# Reading a Nanobody Interface on an AcrR-Family Regulator, One Mutation at a Time

The site in this handout poses a mixed chemical problem. Helices supply acidic side chains, small hydroxyl-bearing ones and a tryptophan; nearby loops add another acid, two prolines and a small apolar patch. A binder has to satisfy charge and bury greasy surface at the same time, within one compact footprint.

The target is an AcrR family transcriptional regulator from Pseudomonadota, possibly one domain of it. Proteins of this family typically bind DNA and repress genes. The binder is a nanobody, a single antibody domain that usually makes contact through three loops, CDR1 to CDR3. Every structure and every change in binding here is computed, not measured.

Target sequence: MTTSTLKKPRAAKARPVEVRAGRPPKELAGEVDARILEAARKLFLQRGFEGASIDEIAEVARSGKRTIYARFRDKRALFTEVVTRDILSRIAEFKADPPVGATIEERLTSVASTLLHWGFDADRIGLMRLAIAEAHRFPDLAANVNRRARALSTELGIHLLRELTQSDELGKLPAFAPEQLPTTARMFLDVIAVPMLLRALFEVDLKALDPEIDAHVARGVAFFVAACRTGWVENPKP

Starting nanobody, the first parent sequence: QVQLQESGGGLVQPGGSLRLSCAASGTPLSRILTGWYRQAPGKERELVASIITSTMIYYAESVEGRFTISRDNVKNTLYLQMNSLKPEDTAMYYCRDHINKSWGQGTQVTVSS

Here is the predicted structure of the unmutated complex.
């Protein structure tokens, strides 16, 4: 008698907050957005930016073209939100699972390794390639996607470094003061993630980078820690 | 999808030894952060040991010197060698893929005098 069905769960009767035409019956607006974004993600990766049509996205999402345009101004806005949702979901997963290790070096190493495995996700690399490929035709799209990705990754870096250093003397260094932390987080990400992600953008077989991860992370973490101890990551003094 | 299957648990006397295995499929273990957790009755799940890199391994203080984590990349299997077992080691043991957030089903270890 405990057979679960997908028919209209009790939690699905949340009050509608909008009365626009094309609102799906009995489905929450966030669920509609998620369905549209997932359909769009699949089609962008499968057909490229230009080859993915709003008509096909609507069909795959089991939605109408009007519903998509009510939520996403155009295909470029839709692409930007696909990328944003992908980044946000990975950040949420990362924050829910604390870094591994007893020492600060171990914890930084586990974080660095996790960040690189995110960068070697084929779907994430594919979306980055699409944004770069459209830069000459849609400079604002590429710039906005990059700006959003940098802001989100910096926010993640701040969260990680604050958490990792709360109970360690490294966190007492000026590099980890609240006003310095955004700069320090950016430097951590730039040393660890950016060189390998750039290589991944050019790599046909992402597995070819796997043998390099451990050595790169070890070197990058050691470099970052040394820089923090010597004041390298501090903002220049006036 | 990553699938994890633990085995090797059982009943053992204090001072005894067990070797737990976690067979993985869907991704090479060499590409992920892997570790062993345990959950005693009425307690929260705790990290026991983890391979952070090929040269960096974490052990909880309560098991250091008694437990050894290792992996076999050919068999794609994570191991936990548990020696000098104590009654307080009694728990359900789980392996975990920290990257993909995957858990195994668990294997029971019972140390009784």
């Amino acid at each position: 008698m405990t057979t679960s069905t997908l028919k209209k769960p009790r939690a699905a009767k949340a009050r509608p907050v909008e009365v626009r035409a094309g609102r799906p019956p009995k489905e929450l607006a966030g669920e509609v957005d998620a369905r549209i974004l997932e359909a769009a993600r699949k089609l962008f990766l499968q057909r490229g930016f230009e080859g993915a049509s709003i008509d096909e996205i609507a069909e795959v999402a089991r939605s109408g073209k009007r519903t998509i345009y009510a939520r996403f101004r155009d295909k470029r806005a839709l692409f930007t939100e696909v990328v944003t949702r992908d980044i946000l979901s990975r950040i949420a997963e990362f924050k829910a699972d604390p870094p591994v290790g007893a020492t600060i070096e171990e914890r930084l190493t586990s974080v660095a390794s996790t960040l690189l495995h995110w960068g070697f996700d084929a779907d994430r690399i594919g979306l980055m390639r699409l944004a770069i490929a459209e830069a000459h035709r849609f400079p604002d799209l590429a710039a906005n996607v990059n700006r959003r990705a940098r802001a989100l990754s910096t926010e993640l870096g701040i969260h990680l470094l604050r958490e990792l250093t709360q109970s360690d003397e490294l966190g007492k260094l000026p590099a980890f003061a609240p006003e310095q932390l955004p700069t320090t987080a950016r430097m951590f990400l730039d040393v660890i993630a950016v060189p390998m992600l750039l290589r991944a953008l050019f790599e046909v077989d992402l597995k070819a980078l796997d043998p390099e991860i451990d050595a790169h992370v070890a070197r990058g973490v050691a470099f970052f820690v040394a820089a923090c101890r010597t004041g390298w990551v501090e903002n220049p003094k006036p | 999808q990553v699938q994890l299957q633990e085995s090797g648990g059982g009943l053992v006397q204090p001072g005894g030894s067990l070797r737990l295995s976690c067979a993985a499929s869907g991704t090479p273990l060499s590409r992920i952060l892997t570790g062993w957790y345990r959950q005693a009755p009425g307690k929260e799940r705790e990290l026991v040991a983890s391979i952070i890199t090929s040269t960096m391994i974490y052990y909880a203080e309560s098991v250091e010197g008694r437990f050894t984590i290792s992996r076999d990349n050919v068999k794609n299997t994570l191991y936990l060698q548990m020696n000098s077992l104590k009654p307080e080691d009694t728990a359900m043991y789980y392996c975990r893929d920290h990257i993909n957030k995957s858990w195994g089903q668990g294997t029971q270890v019972t140390v009784s005098s």

Residues are numbered sequentially along each chain. Each trial changes the current parent sequence, which is replaced only when a variant is predicted to bind better.

## 1. H98R

H98 sits in CDR3 of the binder. The starting design has no reliable modelled pose, so what H98 touches is unknown. Arginine brings a longer side chain with a full positive charge.

If H98R were the only difference from the parent sequence, would predicted binding remain the same?

Prediction: No, it would increase. In the model, R98 forms a salt bridge with target D97. Opposite charges meeting probably explain the gain. H98R joins the parent sequence.

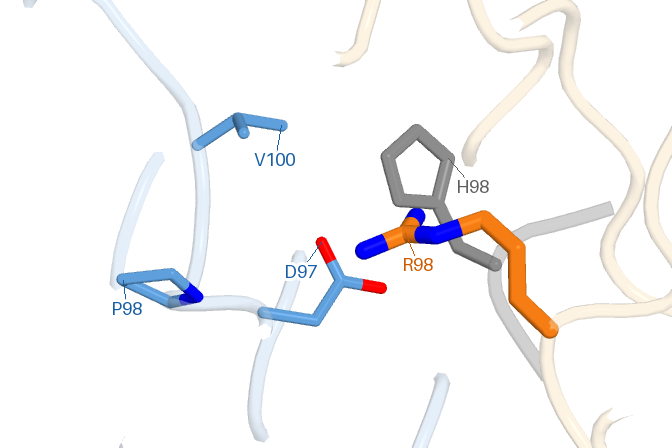
Close-up of H98R, with the old side chain in gray, the new one in orange and target residues D97, P98 and V100 in blue. Here and below, any dashes link polar atoms that lie close in one sampled model; a bond that most other predictions lack is treated as absent in the text.

## 2. I52F and S54R

Both residues are in CDR2. I52 packs against target S110, and its backbone hydrogen-bonds to S113. S54 hydrogen-bonds to D214 through both its backbone and its side chain.

Does the I52F, S54R variant represent an improvement in predicted binding to the target?

Prediction: No, a large regression. No reliable pose emerges, so the new contacts are unknown. Both replacements are bulkier, and crowding may be to blame, but the pair cannot be separated. The parent sequence stays.

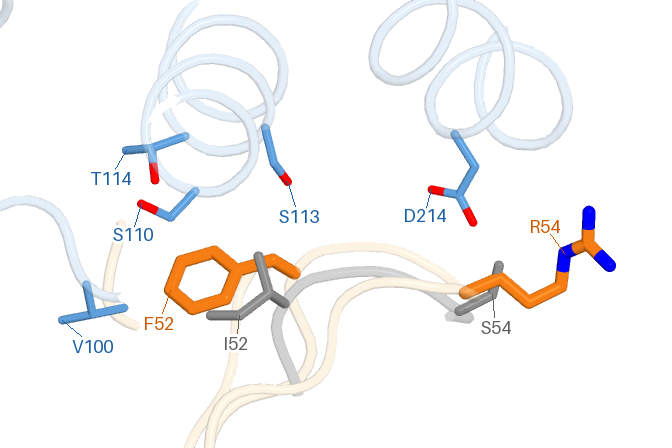
Close-up of I52F and S54R, with target residues V100, S110, S113, T114 and D214.

## 3. I52N and I99V

I52 has the contacts just described. I99, in CDR3, packs against target T114, H117 and W118.

If you can, please tell me: with the I52N, I99V variant, is the binder expected to become less sticky toward the target?

Prediction: Yes, far less sticky. Again the model settles on no dependable pose. Asparagine puts a polar group where I52 makes apolar contact, and valine is shorter than isoleucine; either could contribute. The parent sequence is unchanged.

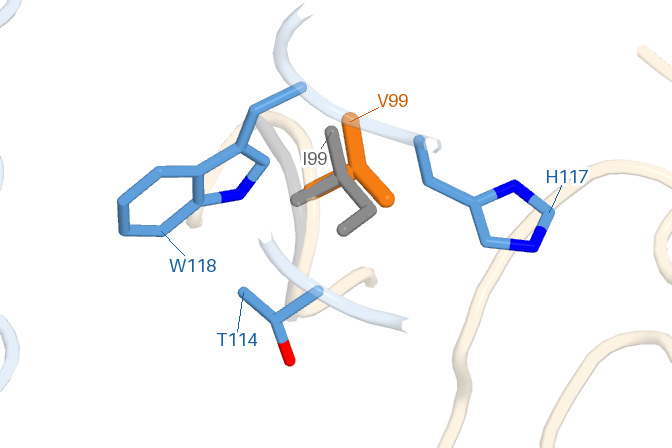
Close-up of I99V, laid onto the earlier design's pose, with target residues T114, H117 and W118.

## 4. S54T and I99F

S54 still hydrogen-bonds to target D214, and I99 still packs against T114, H117 and W118. Threonine keeps the hydroxyl of serine; phenylalanine is larger than isoleucine and aromatic.

If S54T and I99F were the only differences from the parent sequence, would predicted binding remain the same?

Prediction: No, it would decrease. The pose is too uncertain to list new contacts. Added bulk at one or both positions is a possible cause, but neither mutation can be singled out. The parent sequence holds.

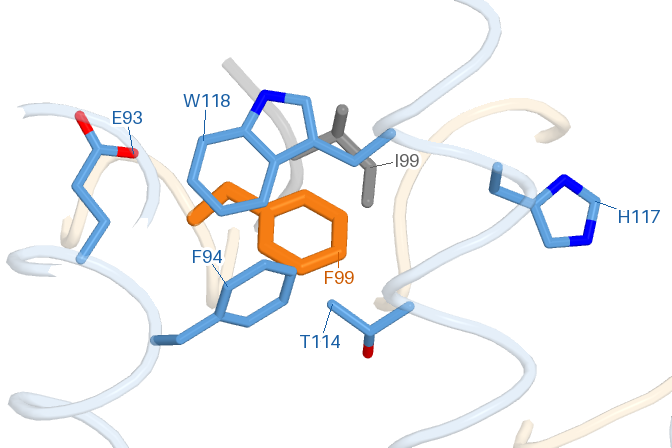
Close-up of S54T and I99F at the I99F position, with target residues E93, F94, T114, H117 and W118.

## 5. L29F and I32N

Both positions are in CDR1, and neither L29 nor I32 makes a steady contact with the target.

Does the L29F, I32N variant represent an improvement in predicted binding to the target?

Prediction: Yes, a large improvement. The binder shifts its pose. N32 comes only lightly against D214, and F29 still makes no steady contact. Elsewhere, L33 now packs on S110, I52 on E106, and the R98 side chain hydrogen-bonds to the backbone of P98, while R31 gives up contacts with H117, K207 and D210. The gain probably comes from this rearrangement, though credit cannot be divided between the two mutations. Both are carried forward.

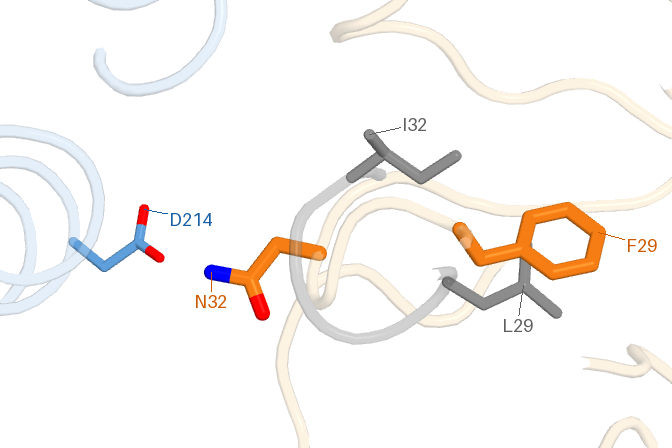
Close-up of I32N and L29F, the old binder laid onto the new pose, with target residue D214.

## 6. M56A

M56, in CDR2, packs against target E106 and T109. Alanine removes most of that side chain.

If you can, please tell me: with the M56A variant, is the binder expected to become less sticky toward the target?

Prediction: Yes, less sticky. A56 has no steady contact with the target. The short side chain likely leaves the helix surface uncovered. The parent sequence remains.

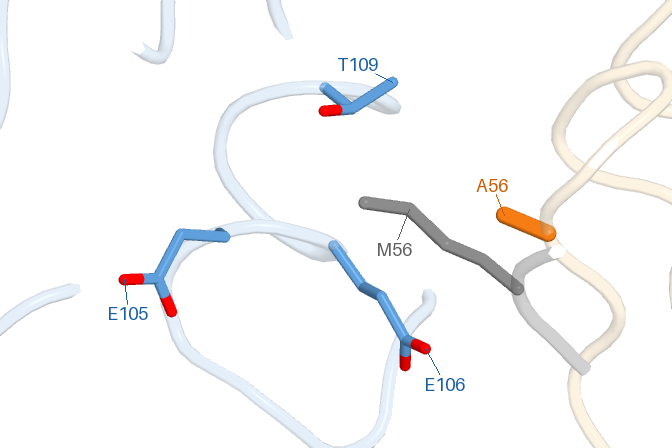
Close-up of M56A, with target residues E105, E106 and T109.

## 7. K101L

K101, in CDR3, forms a salt bridge with target E93 and packs on W118. Leucine can offer apolar contact but no charge.

If K101L were the only difference from the parent sequence, would predicted binding remain the same?

Prediction: No, it would decrease. L101 still packs on E93 and W118, and the shifted pose even gains hydrogen bonds from N32 to S113 and from Y37 to D97. I52, however, loses E106. The missing positive charge beside E93 is a likely reason. The mutation is dropped.

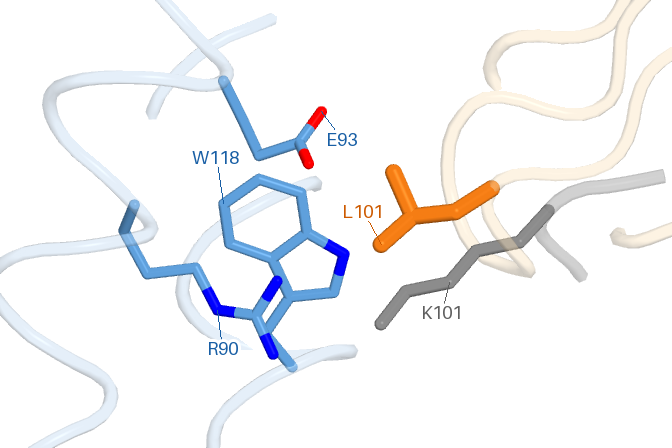
Close-up of K101L, with target residues R90, E93 and W118.

## 8. I57L

I57, in CDR2, only grazes target E106. Leucine is an isomer of isoleucine, equally apolar and similar in size.

Does the I57L variant represent an improvement in predicted binding to the target?

Prediction: No; binding is neither better nor worse. L57 grazes E106 just as before, so a near-equal swap at the edge of the contact seems to matter little. The parent sequence keeps I57.

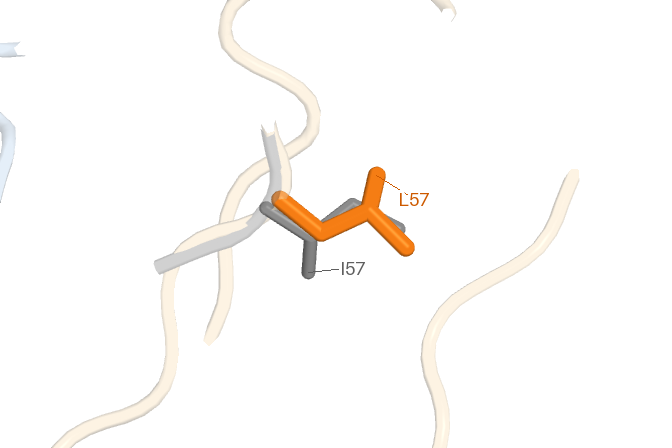
Close-up of I57L, with no target residue close enough to be drawn.

## 9. I52M

I52 now packs against target V100, E106 and S110. Methionine is also apolar, but longer and unbranched.

If you can, please tell me: with the I52M variant, is the binder expected to become less sticky toward the target?

Prediction: Yes, far less sticky. The model loses its dependable pose, so no new contacts can be read. Since methionine is still apolar, the shape of the side chain probably matters here. I52 stays.

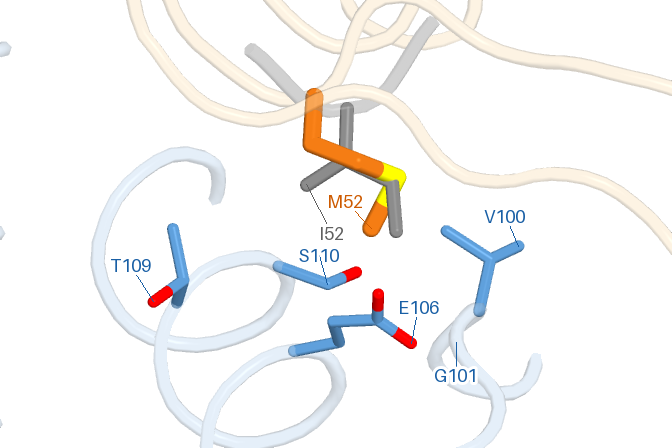
Close-up of I52M, with target residues V100, G101, E106, T109 and S110.

## 10. L33Y

L33, in CDR1, packs against target S110. Tyrosine is larger, aromatic and carries a hydroxyl.

If L33Y were the only difference from the parent sequence, would predicted binding remain the same?

Prediction: No, it would decrease sharply. Y33 itself touches more, reaching V100, S110 and S113. Yet I52 loses E106 and M56 loses T109, which suggests that the extra bulk disturbs its neighbours. L33 is retained.

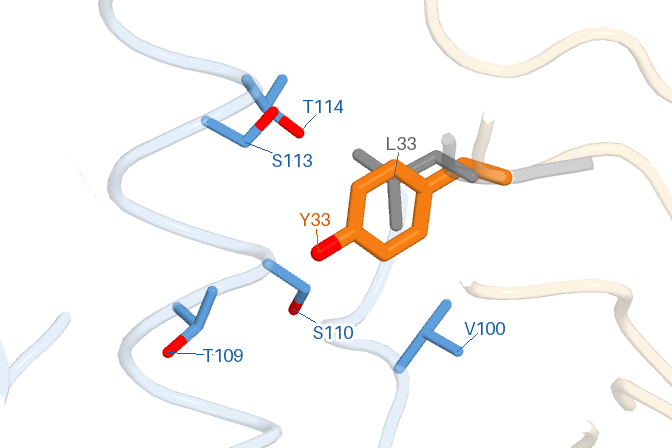
Close-up of L33Y, with target residues V100, T109, S110, S113 and T114.

## 11. S54P

In the current pose, S54 of CDR2 no longer has a steady contact with the target. Proline has no hydroxyl and restricts the backbone.

Does the S54P variant represent an improvement in predicted binding to the target?

Prediction: Yes, an improvement. P54 touches nothing steadily either, though N32 gains a hydrogen bond to S113. A stiffer loop may help, but the contacts do not establish it. S54P enters the parent sequence.

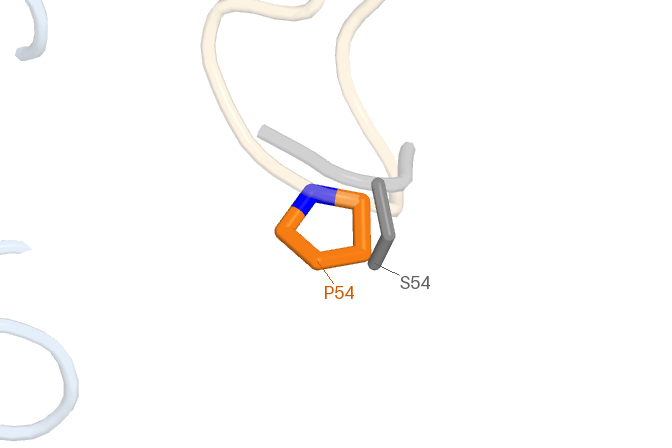
Close-up of S54P, with no target residue close enough to be drawn.

## 12. R96K

R96, in CDR3, forms a salt bridge with target D97. Lysine keeps the positive charge on a differently shaped group.

If you can, please tell me: with the R96K variant, is the binder expected to become less sticky toward the target?

Prediction: Yes, far less sticky. K96 keeps the salt bridge, and R31 and N32 gain contacts with D214. Against that, R98 no longer packs on W118, and K101 lies near the like-charged R90. Charge alone evidently does not replace arginine here; the contacts only partly explain the size of the drop. R96 stays.

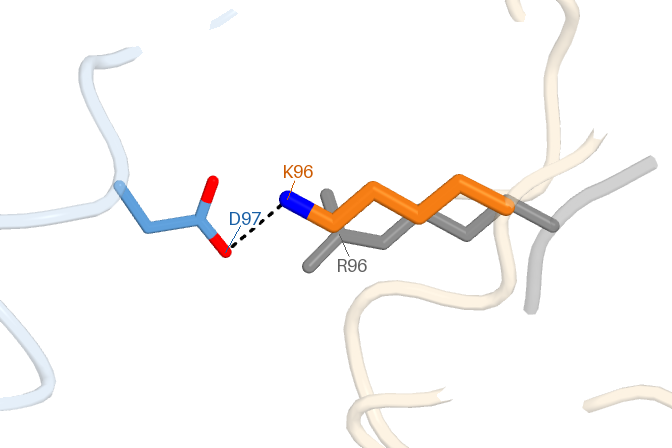
Close-up of R96K, with target residue D97.

## 13. I52A

I52 packs against target V100, E106, T109 and S110. Alanine is apolar but much smaller.

If I52A were the only difference from the parent sequence, would predicted binding remain the same?

Prediction: No, it would decrease sharply. No trustworthy pose is left to inspect. Losing most of the side chain probably removes packing that this site needs. The parent sequence stands.

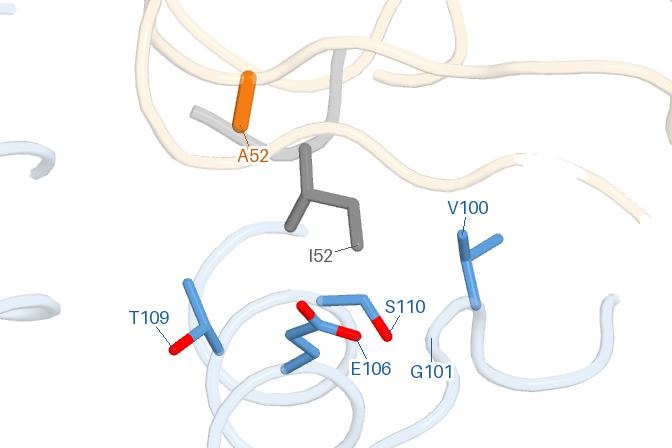
Close-up of I52A, laid onto the earlier design's pose, with target residues V100, G101, E106, T109 and S110.

## 14. K101Y

K101 pairs with target E93 and packs on W118. Tyrosine can hydrogen-bond and stack, but is uncharged.

Does the K101Y variant represent an improvement in predicted binding to the target?

Prediction: No, a large regression. Y101 packs on R90 and E93 and hydrogen-bonds to E93, while R98 loses its contacts with T114 and its backbone hydrogen bond to W118. A hydrogen bond seems a poor substitute for the salt bridge. K101 remains.

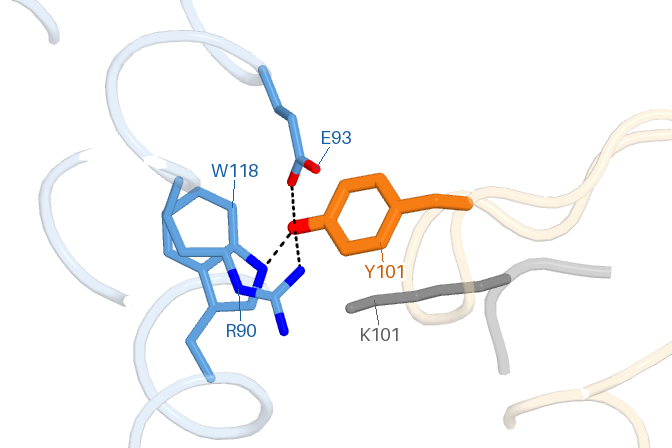
Close-up of K101Y, with target residues R90, E93 and W118.

## 15. L33V

L33 packs against target S110. Valine is apolar too, but shorter.

If you can, please tell me: with the L33V variant, is the binder expected to become less sticky toward the target?

Prediction: Yes, far less sticky. V33 still packs on S110, and R31 and N32 gain contacts with D214, but R98 loses T114 and its backbone hydrogen bond to W118. The shorter side chain may fill the space less well. L33 is kept.

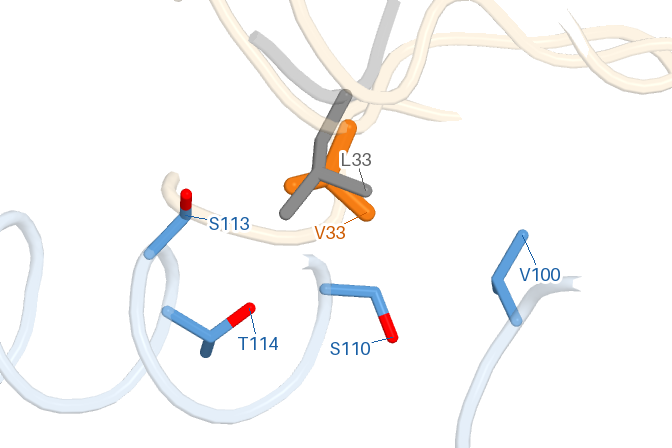
Close-up of L33V, with target residues V100, S110, S113 and T114.

## 16. M56F

M56 packs against target E106 and T109. Phenylalanine is apolar, but rigid and aromatic.

If M56F were the only difference from the parent sequence, would predicted binding remain the same?

Prediction: No, it would decrease sharply. F56 keeps E106 but not T109. The pose shifts, costing I52 its contact with E106 and Y58 its contact with A102. The rigid ring probably fits less well than flexible methionine. M56 stays.

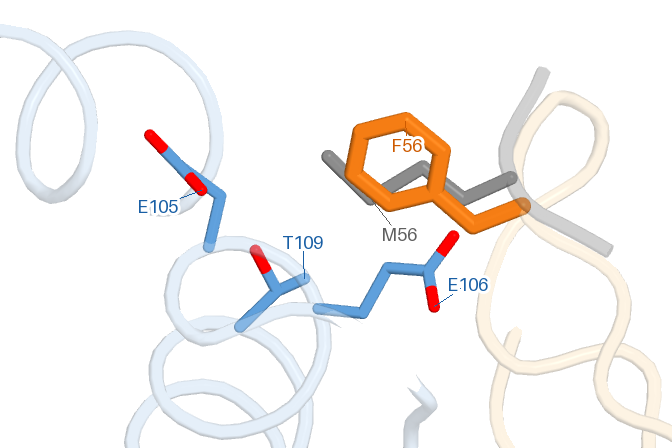
Close-up of M56F, with target residues E105, E106 and T109.

## 17. N100S

N100, in CDR3, has only a slight contact with target K207. Serine is polar but shorter.

Does the N100S variant represent an improvement in predicted binding to the target?

Prediction: No, a regression. S100 has no steady contact, and R98 stops packing on W118 while its side chain gains a hydrogen bond to the backbone of D97. The shorter side chain may simply not reach K207. N100 is kept.

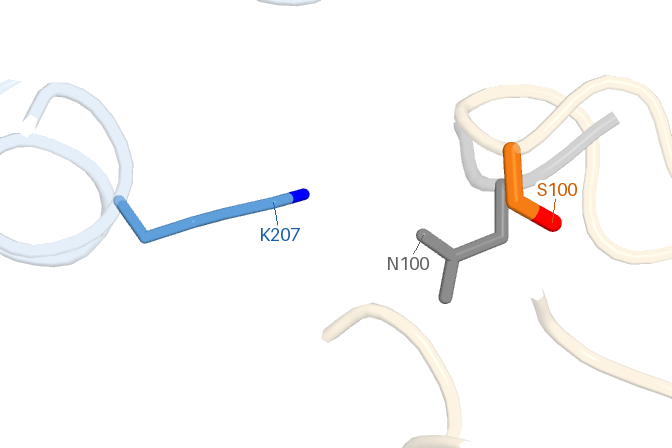
Close-up of N100S, with target residue K207.

## The best design and what this target wants

The best design carries H98R, L29F, I32N and S54P, and is predicted to bind far better than the start.

Final sequence: QVQLQESGGGLVQPGGSLRLSCAASGTPFSRNLTGWYRQAPGKERELVASIITPTMIYYAESVEGRFTISRDNVKNTLYLQMNSLKPEDTAMYYCRDRINKSWGQGTQVTVSS

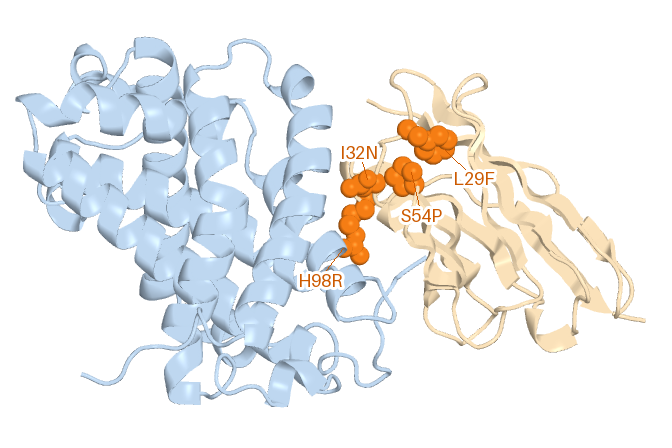
The whole final complex, with the target in pale blue, the binder in pale orange and the side chains that differ from the start as orange spheres.

The predictions favor an apolar centre flanked by positive charge. At the centre, I52 packs on target V100, E106, T109 and S110. Methionine and alanine each fail badly there alone; phenylalanine and asparagine also fail, but only in pairs. L33 tolerates neither a larger tyrosine nor a shorter valine. M56 favors a flexible, medium-length apolar side chain over alanine or phenylalanine.

In CDR3, positive charge suits the acids: R96 and R98 pair with D97, and K101 with E93. R96 should stay arginine, since lysine keeps the salt bridge yet loses much predicted binding. Replacing K101 with an uncharged residue is unfavorable, even when contacts with E93 persist. I99 packs on H117, but its replacements were tried only alongside others, so its own preference is open.

In CDR1, asparagine at 32 and phenylalanine at 29 are favored together; their separate shares are unknown. N32 hydrogen-bonds to S113 in the final model. Proline suits position 54, without a clear contact to explain it. Position 57 accepts leucine without gain, and N100 is better left alone.

Above all, the predictions advise against judging a mutation by its own contacts. Several variants keep or add contacts at the changed position while neighbours, often R98 or I52, lose theirs.